# Fitting a nanobody to an acidic helical surface

A protein surface that mixes carboxylates with hydrocarbon poses an awkward problem. A binder gains by covering the greasy side chains, but pays for every neighboring charge it takes out of water without supplying a partner. This mostly helical site on a nucleotide pyrophosphohydrolase from Actinomycetes has just that mixture, and the binder here is a nanobody. All structures are computer models, and every effect on binding is predicted from them rather than measured.

Target sequence: MQCVMQFHRAFGLPGAARPCVAQVPPQLFELRIALLVEEVQEFADAARSGDIVALADALADIAYVTYGAALTYGIDLDAVLREIHRSNMSKLGPDGRPVMRSDGKVLKPITYRRPDVKAVLAVQLPLPFEDTL

Starting nanobody: EVQLVESGGGLVQAGGSLRLSCAASGFSVSRKSVYWYRQAPGKQRVVVASIYVLGSTLYSNSVKGRFTISRDNAKNTVYLQMNSLKPEDTAVYYCARRKTPHLPYDFHWGQGTQVTVSS

In silico complex, binder last:
């Protein structure tokens, strides 16, 4: 996130300091959608060609434009990703292994908690976008 | 090599119509977002219409309801249908495509086509 934030600040790219949809006009959200779709197409081409350098480049560009979209909406995506990871890892039992039913079905342990993205956004600090000058 | 070639400009009376064409080569218009910009004498280039890779379209407030952007994937061409033309629409019209996904000011530009609307 820091590298993409530095780039957005240097080029004066629009973004919000706090999570907000109301201040993202169609020109911005259509652009962010299009950028993601175009990079996924580049990844697909790289994967089909078997070019590991092009594949790594396309994956990096997907991540770069994903963080760009998050900054446009004022989202601390690193904080959201940490919450998603915490929830995913809470699917493991107390012994650090998946909890299994006798028929092989993976069960959610009592310790499982679904991701609470709303809470993460509610406590987010302002992104240091325009106020760092 | 990416190229964009505009055509269809000309002189037209107020209230008239023109259709601009942007013939693309070196990429598919179905895989990239394409924009129409215009530049009036002494002014900055400004976007007037956009067609995004998934097919959604946007227009500036000054042309909304009068201009229509479209694409023909088989001809690899993007169009701008301009109706109810006004003297204020007089400009050089450019089609453009973003060179890289994350750079905001780095476009492939066509050479432009002049549209002149007489009162």
């Amino acid at each position: 996130m820091q590298c993409v934030m530095q780039f957005h600040r240097a080029f004066g790219l629009p973004g919000a300091a706090r999570p907000c949809v109301a201040q993202v006009p169609p020109q911005l959200f259509e652009l962010r959608i299009a950028l993601l779709v175009e990079e996924v197409q580049e990844f697909a081409d790289a994967a089909r060609s078997g070019d590991i350098v092009a594949l790594a480049d396309a994956l990096a560009d997907i991540a770069y434009v994903t963080y760009g979209a998050a900054l446009t909406y004022g989202i601390d995506l690193d904080a959201v990703l940490r919450e998603i990871h915490r929830s995913n890892m809470s699917k493991l039992g107390p012994d650090g292994r998946p909890v299994m039913r006798s028929d092989g079905k993976v069960l959610k342990p009592i310790t499982y908690r679904r991701p609470d993205v709303k809470a993460v956004l509610a406590v987010q600090l302002p992104l240091p976008f325009e106020d760092t000058l | 090599e990416v190229q964009l070639v505009e055509s269809g400009g000309g002189l037209v009376q107020a209230g008239g119509s023109l259709r601009l064409s942007c013939a693309a080569s070196g990429f598919s218009v179905s895989r990239k977002s394409v924009y129409w910009y215009r530049q009036a004498p002494g002014k900055q280039r400004v976007v007037v219409a956009s067609i995004y890779v998934l097919g959604s379209t946007l227009y500036s407030n000054s042309v909304k309801g009068r201009f229509t952007i479209s694409r023909d994937n088989a001809k690899n061409t993007v169009y701008l249908q301009m109706n109810s033309l006004k003297p204020e629409d007089t400009a050089v019209y450019y089609c453009a495509r973003r060179k890289t996904p994350h750079l905001p000011y780095d476009f492939h530009w066509g050479q432009g086509t002049q549209v002149t609307v007489s009162s």

Numbering runs sequentially along each chain, with no antibody scheme. At the start, the nanobody's CDR1 loop meets target E38, Q41, E42 and D45, while CDR2 lies along the same helix from P26 to E38. CDR3 reaches target F7, F11, L13, E39 and Y64. Each trial makes one or more swaps in the incumbent, the best nanobody so far.

Trial 1. Predicted affinity for R98I/Y105F is improved. In CDR3, Y105 has no stable partner, whereas F105 rests against target F11 and L13. Position 98 only grazes target L31 and L35, before and after. Binder P101 also gains contact with target V65, and binder P104 with target L35. Shedding a hydroxyl and a charge may help the loop settle onto these nonpolar residues, though neither swap can be credited alone. Both carry forward.

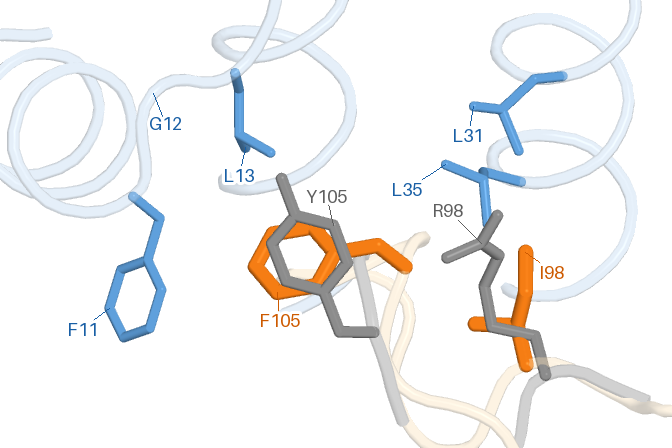
R98I/Y105F, with old side chains in gray, new ones in orange, and target F11, G12, L13, L31 and L35 in blue. Dashes in these pictures mark polar contacts in a single prediction; some don't hold up in repeat predictions, and the text doesn't count them.

Trial 2. The F105M variant is modelled to bind about as well as the incumbent. Methionine keeps the contact with target L13 and gives up target F11. A flexible hydrophobic chain apparently serves here, which suggests the ring is not essential. The incumbent keeps F105.

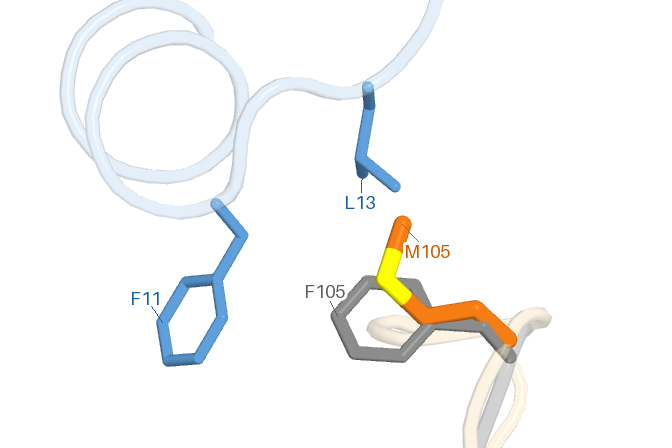
F105M beside target F11 and L13.

Trial 3. P101L/P104E is predicted to reduce affinity. Binder P101 touches target E39, D61 and V65, while leucine lies against L35, E38 and E39. At binder position 104, glutamate keeps target L31 and L35, loses L13 and forms a salt bridge with target R32. Between the swaps, binder H102 and L103 lose target F7 and F11, respectively. The prolines may hold CDR3 in a shape worth more than the new charge pair, and both stay.

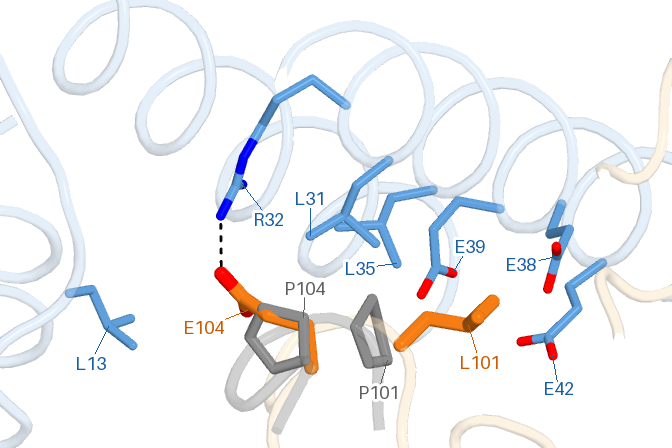
P101L/P104E among target L13, L31, R32, L35, E38, E39 and E42.

Trial 4. Once Y52F is in the sequence, affinity is expected to be essentially unchanged. This CDR2 ring still covers target E30 and A34 and now reaches L31, while binder S50 gains a hydrogen bond to target Q27. The tyrosine hydroxyl seems dispensable, but the added contacts bring no clear benefit, so Y52 remains.

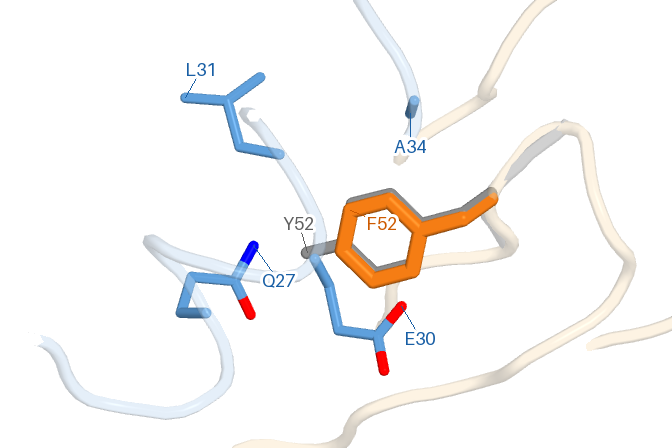
Y52F with target Q27, E30, L31 and A34.

Trial 5. Relative to the incumbent, Y35I/P101M is predicted to bind worse. In CDR1, isoleucine loses the faint contact that Y35 makes with target L31. In CDR3, methionine trades target D61 and V65 for L35 and E38, just as leucine does. Binder H102 also loses its packing against target F7 and Y64, and binder P104 leaves target L31. The repeated pattern hints that P101 organizes the loop, although it has not been changed alone. Neither swap is kept.

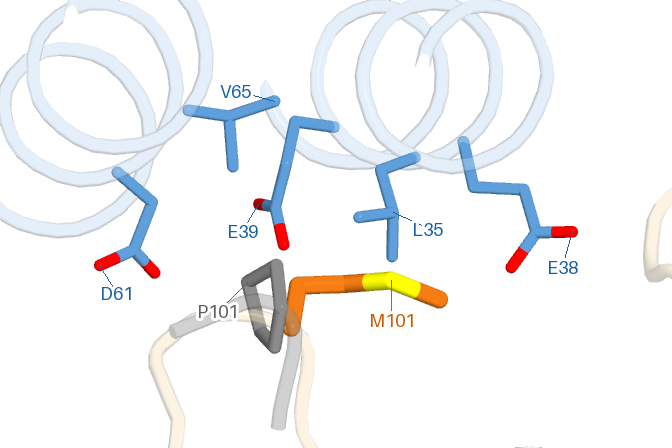
P101M near target L35, E38, E39, D61 and V65.

Trial 6. With S56F in place, computed binding is far weaker. The CDR2 serine hydrogen-bonds to target E30, whereas phenylalanine merely presses against it. A bulky nonpolar ring may screen the carboxylate from water while offering nothing in return. A new contact between binder Y52 and target L31 does not compensate, and S56 stays.

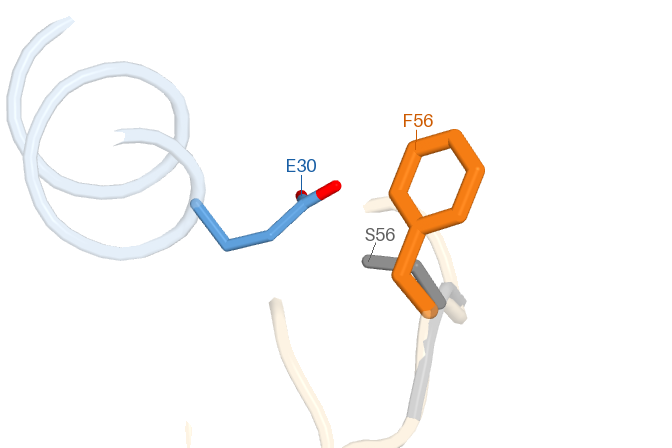
S56F next to target E30.

Trial 7. Predicted affinity for S33N/H102W is severely compromised. In the incumbent, S33 of CDR1 hydrogen-bonds to target E38 through both backbone and side chain. H102 of CDR3 sits against target F7 and Y64 and hydrogen-bonds to D61. The variant cannot be placed reliably on the target, so its contacts are unknown. Either larger side chain might disrupt a close polar fit, and both are discarded.

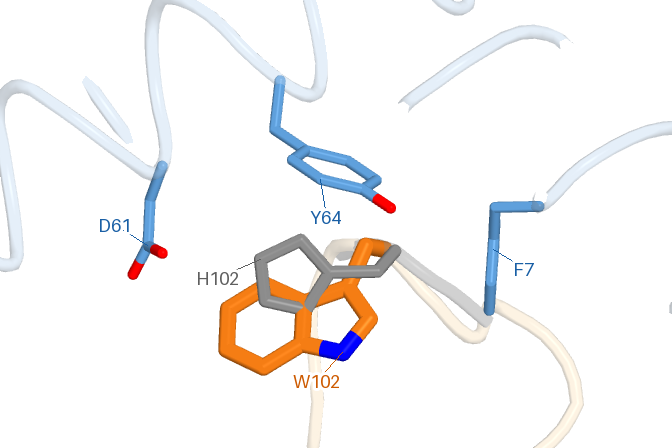
H102W with target F7, D61 and Y64.

Trial 8. The Y52I variant is modelled to bind far worse. The ring covering target E30 and A34 is gone, and no trustworthy arrangement of the complex emerges. Since phenylalanine is tolerated, the likely need is a flat aromatic face, which a branched hydrocarbon cannot supply. The incumbent stands.

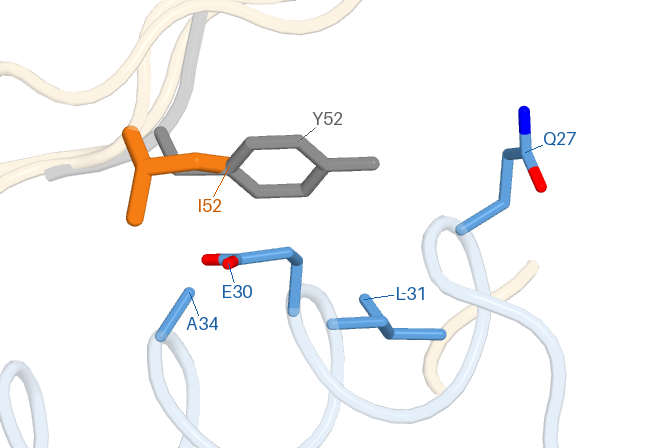
Y52I alongside target Q27, E30, L31 and A34.

Trial 9. Y52N is predicted to reduce affinity sharply. The small amide only brushes target E30 and A34. Its neighbors suffer too: binder V53 loses target A34, and binder S56 loses its hydrogen bond to target E30. The ring may therefore help seat the rest of CDR2, and it is retained.

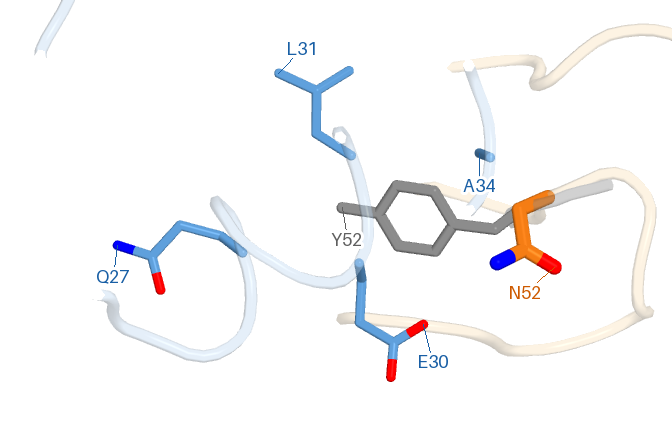
Y52N with target Q27, E30, L31 and A34.

Trial 10. Once R31G is introduced, affinity is expected to be lower. The CDR1 arginine lies along target Q41 and forms a salt bridge with D45, while glycine hardly reaches target E38 and Q41. CDR3 changes as well, with P101 exchanging target V65 for L35 and H102 losing target F7. The missing charge pair is a plausible cause, perhaps along with a looser backbone. R31 stays.

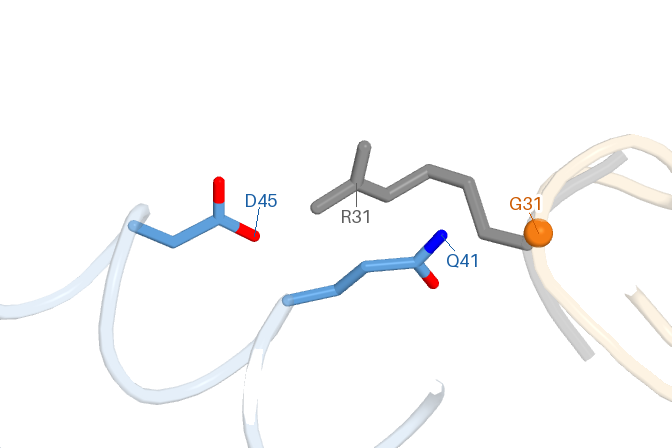
R31G beside target Q41 and D45.

Trial 11. Relative to the incumbent, S56K is predicted to bind about the same. Like phenylalanine at this position, lysine leans on target E30 without the hydrogen bond, and binder Y52 gains target L31. The contacts thus do not explain why the two swaps fare so differently. Perhaps a flexible, positive chain suits an acidic neighbor where a rigid, greasy one does not. The swap is not adopted.

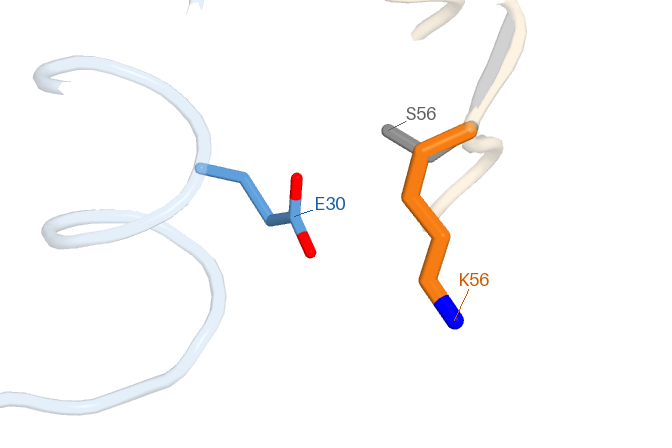
S56K next to target E30.

Trial 12. With R31G/S56L in place, computed binding is far weaker. The swaps remove the side chains that pair with target D45 and E30, and the model finds no dependable way to seat the nanobody. R31G alone does less damage, so leucine appears to add to the loss, consistent with a penalty for nonpolar bulk beside target E30. Both swaps are dropped.

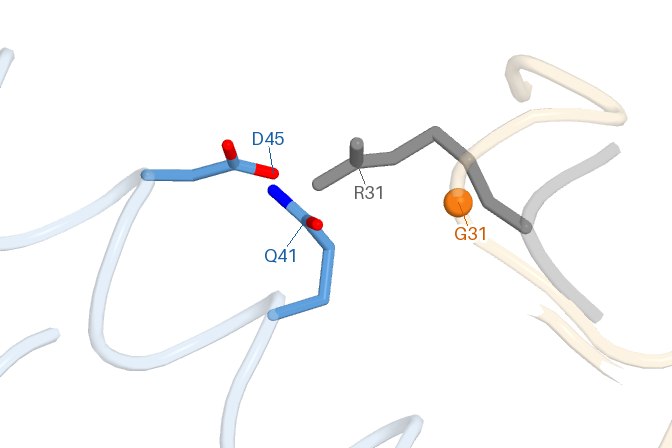
R31G with target Q41 and D45.

Trial 13. Predicted affinity for L103Y is improved. The CDR3 leucine touches target F7 and F11, and tyrosine keeps both while extending to L13. Its neighbors adjust: binder F105 leaves target F11 and gains P14 and L31, while binder H102 releases target F7. The broader ring probably covers this aromatic, hydrophobic patch more fully. L103Y joins the incumbent.

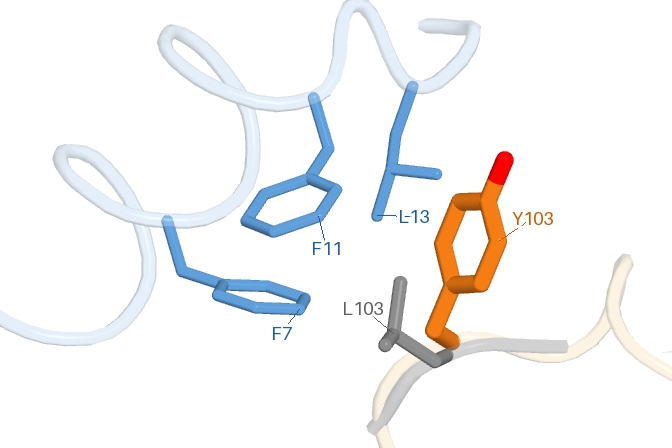
L103Y against target F7, F11 and L13.

Trial 14. The Y52N variant of this new incumbent is modelled to bind far worse. Asparagine again scarcely meets target E30 and A34, binder V53 loses target A34, and the hydrogen bond from binder S56 to target E30 disappears. Binder R31 also stops packing against target Q41. The revised CDR3 evidently cannot make up for the missing CDR2 ring, so Y52 stays.

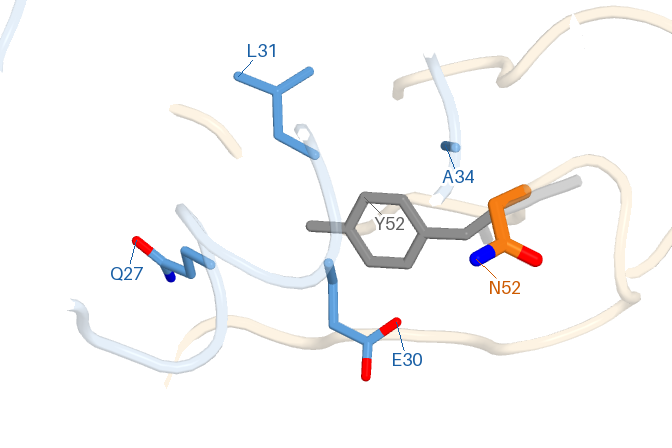
Y52N near target Q27, E30, L31 and A34.

Trial 15. K32Y is predicted to reduce affinity. Both side chains rest on target E38 from CDR1, but tyrosine replaces lysine's salt bridge to target E42 with a hydrogen bond. Binder R31 gains a hydrogen bond to target Q41, and binder P101 picks up target D61, without offsetting the loss. This acidic stretch seems to prefer a positive charge, and K32 remains.

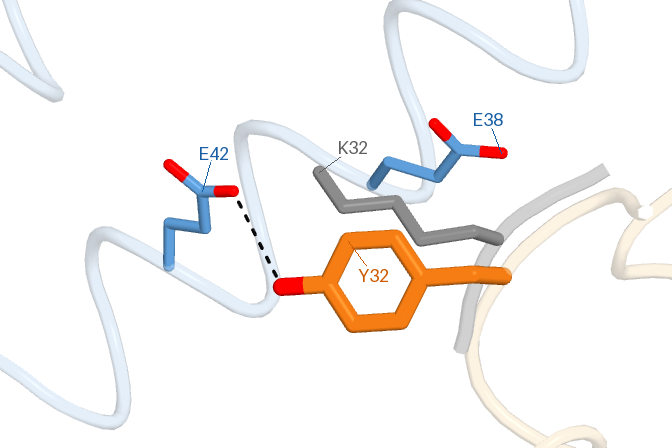
K32Y with target E38 and E42.

Trial 16. Once K32N is in the sequence, affinity is expected to be much lower. The complex is too uncertain for its contacts to be read. Asparagine lacks lysine's charge for target E42 and may also be too short to lie across target E38, which could explain why it fares worse than tyrosine. The swap is rejected.

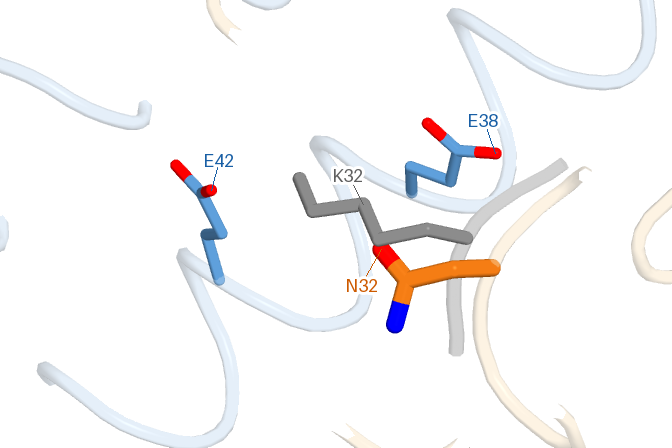
K32N beside target E38 and E42.

The best design overall carries R98I/L103Y/Y105F, all in CDR3. It is predicted to bind better than the starting nanobody, with moderate confidence in the modelled interface.

Final nanobody: EVQLVESGGGLVQAGGSLRLSCAASGFSVSRKSVYWYRQAPGKQRVVVASIYVLGSTLYSNSVKGRFTISRDNAKNTVYLQMNSLKPEDTAVYYCARIKTPHYPFDFHWGQGTQVTVSS

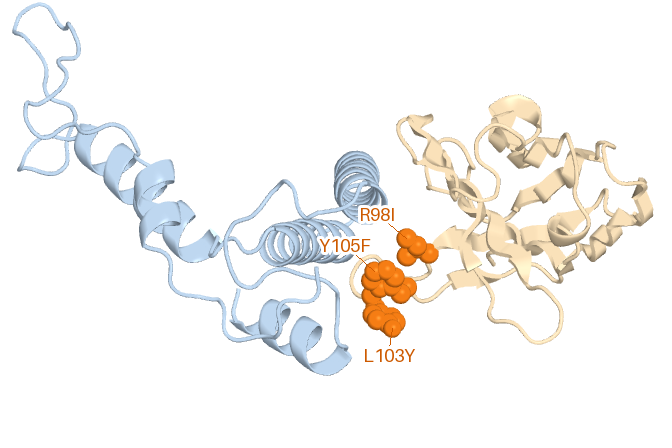
The final complex, with the target in pale blue, the nanobody in pale orange and the R98I/L103Y/Y105F side chains as orange spheres.

Against this target, the predictions favor a binder that divides the work among its loops. In CDR1, they favor long, positive side chains at 31 and 32 to meet target D45 and E42, with a small hydrogen-bonding serine retained at 33 for target E38. In CDR2, they favor tyrosine or phenylalanine at 52 over target E30 and A34, and serine or lysine at 56. Binder V53, L54 and L58 add packing along the helix but are untested.

In CDR3, the predictions favor tyrosine at 103 and a hydrophobic residue at 105 over the patch formed by target F7, F11, L13 and P14. They also support keeping binder I98, P101, H102 and P104, though that evidence comes only from paired swaps. The changes to avoid are neutralizing the CDR1 charges, removing the ring at binder position 52, placing greasy bulk beside target E30 from position 56, and probably replacing the CDR3 prolines.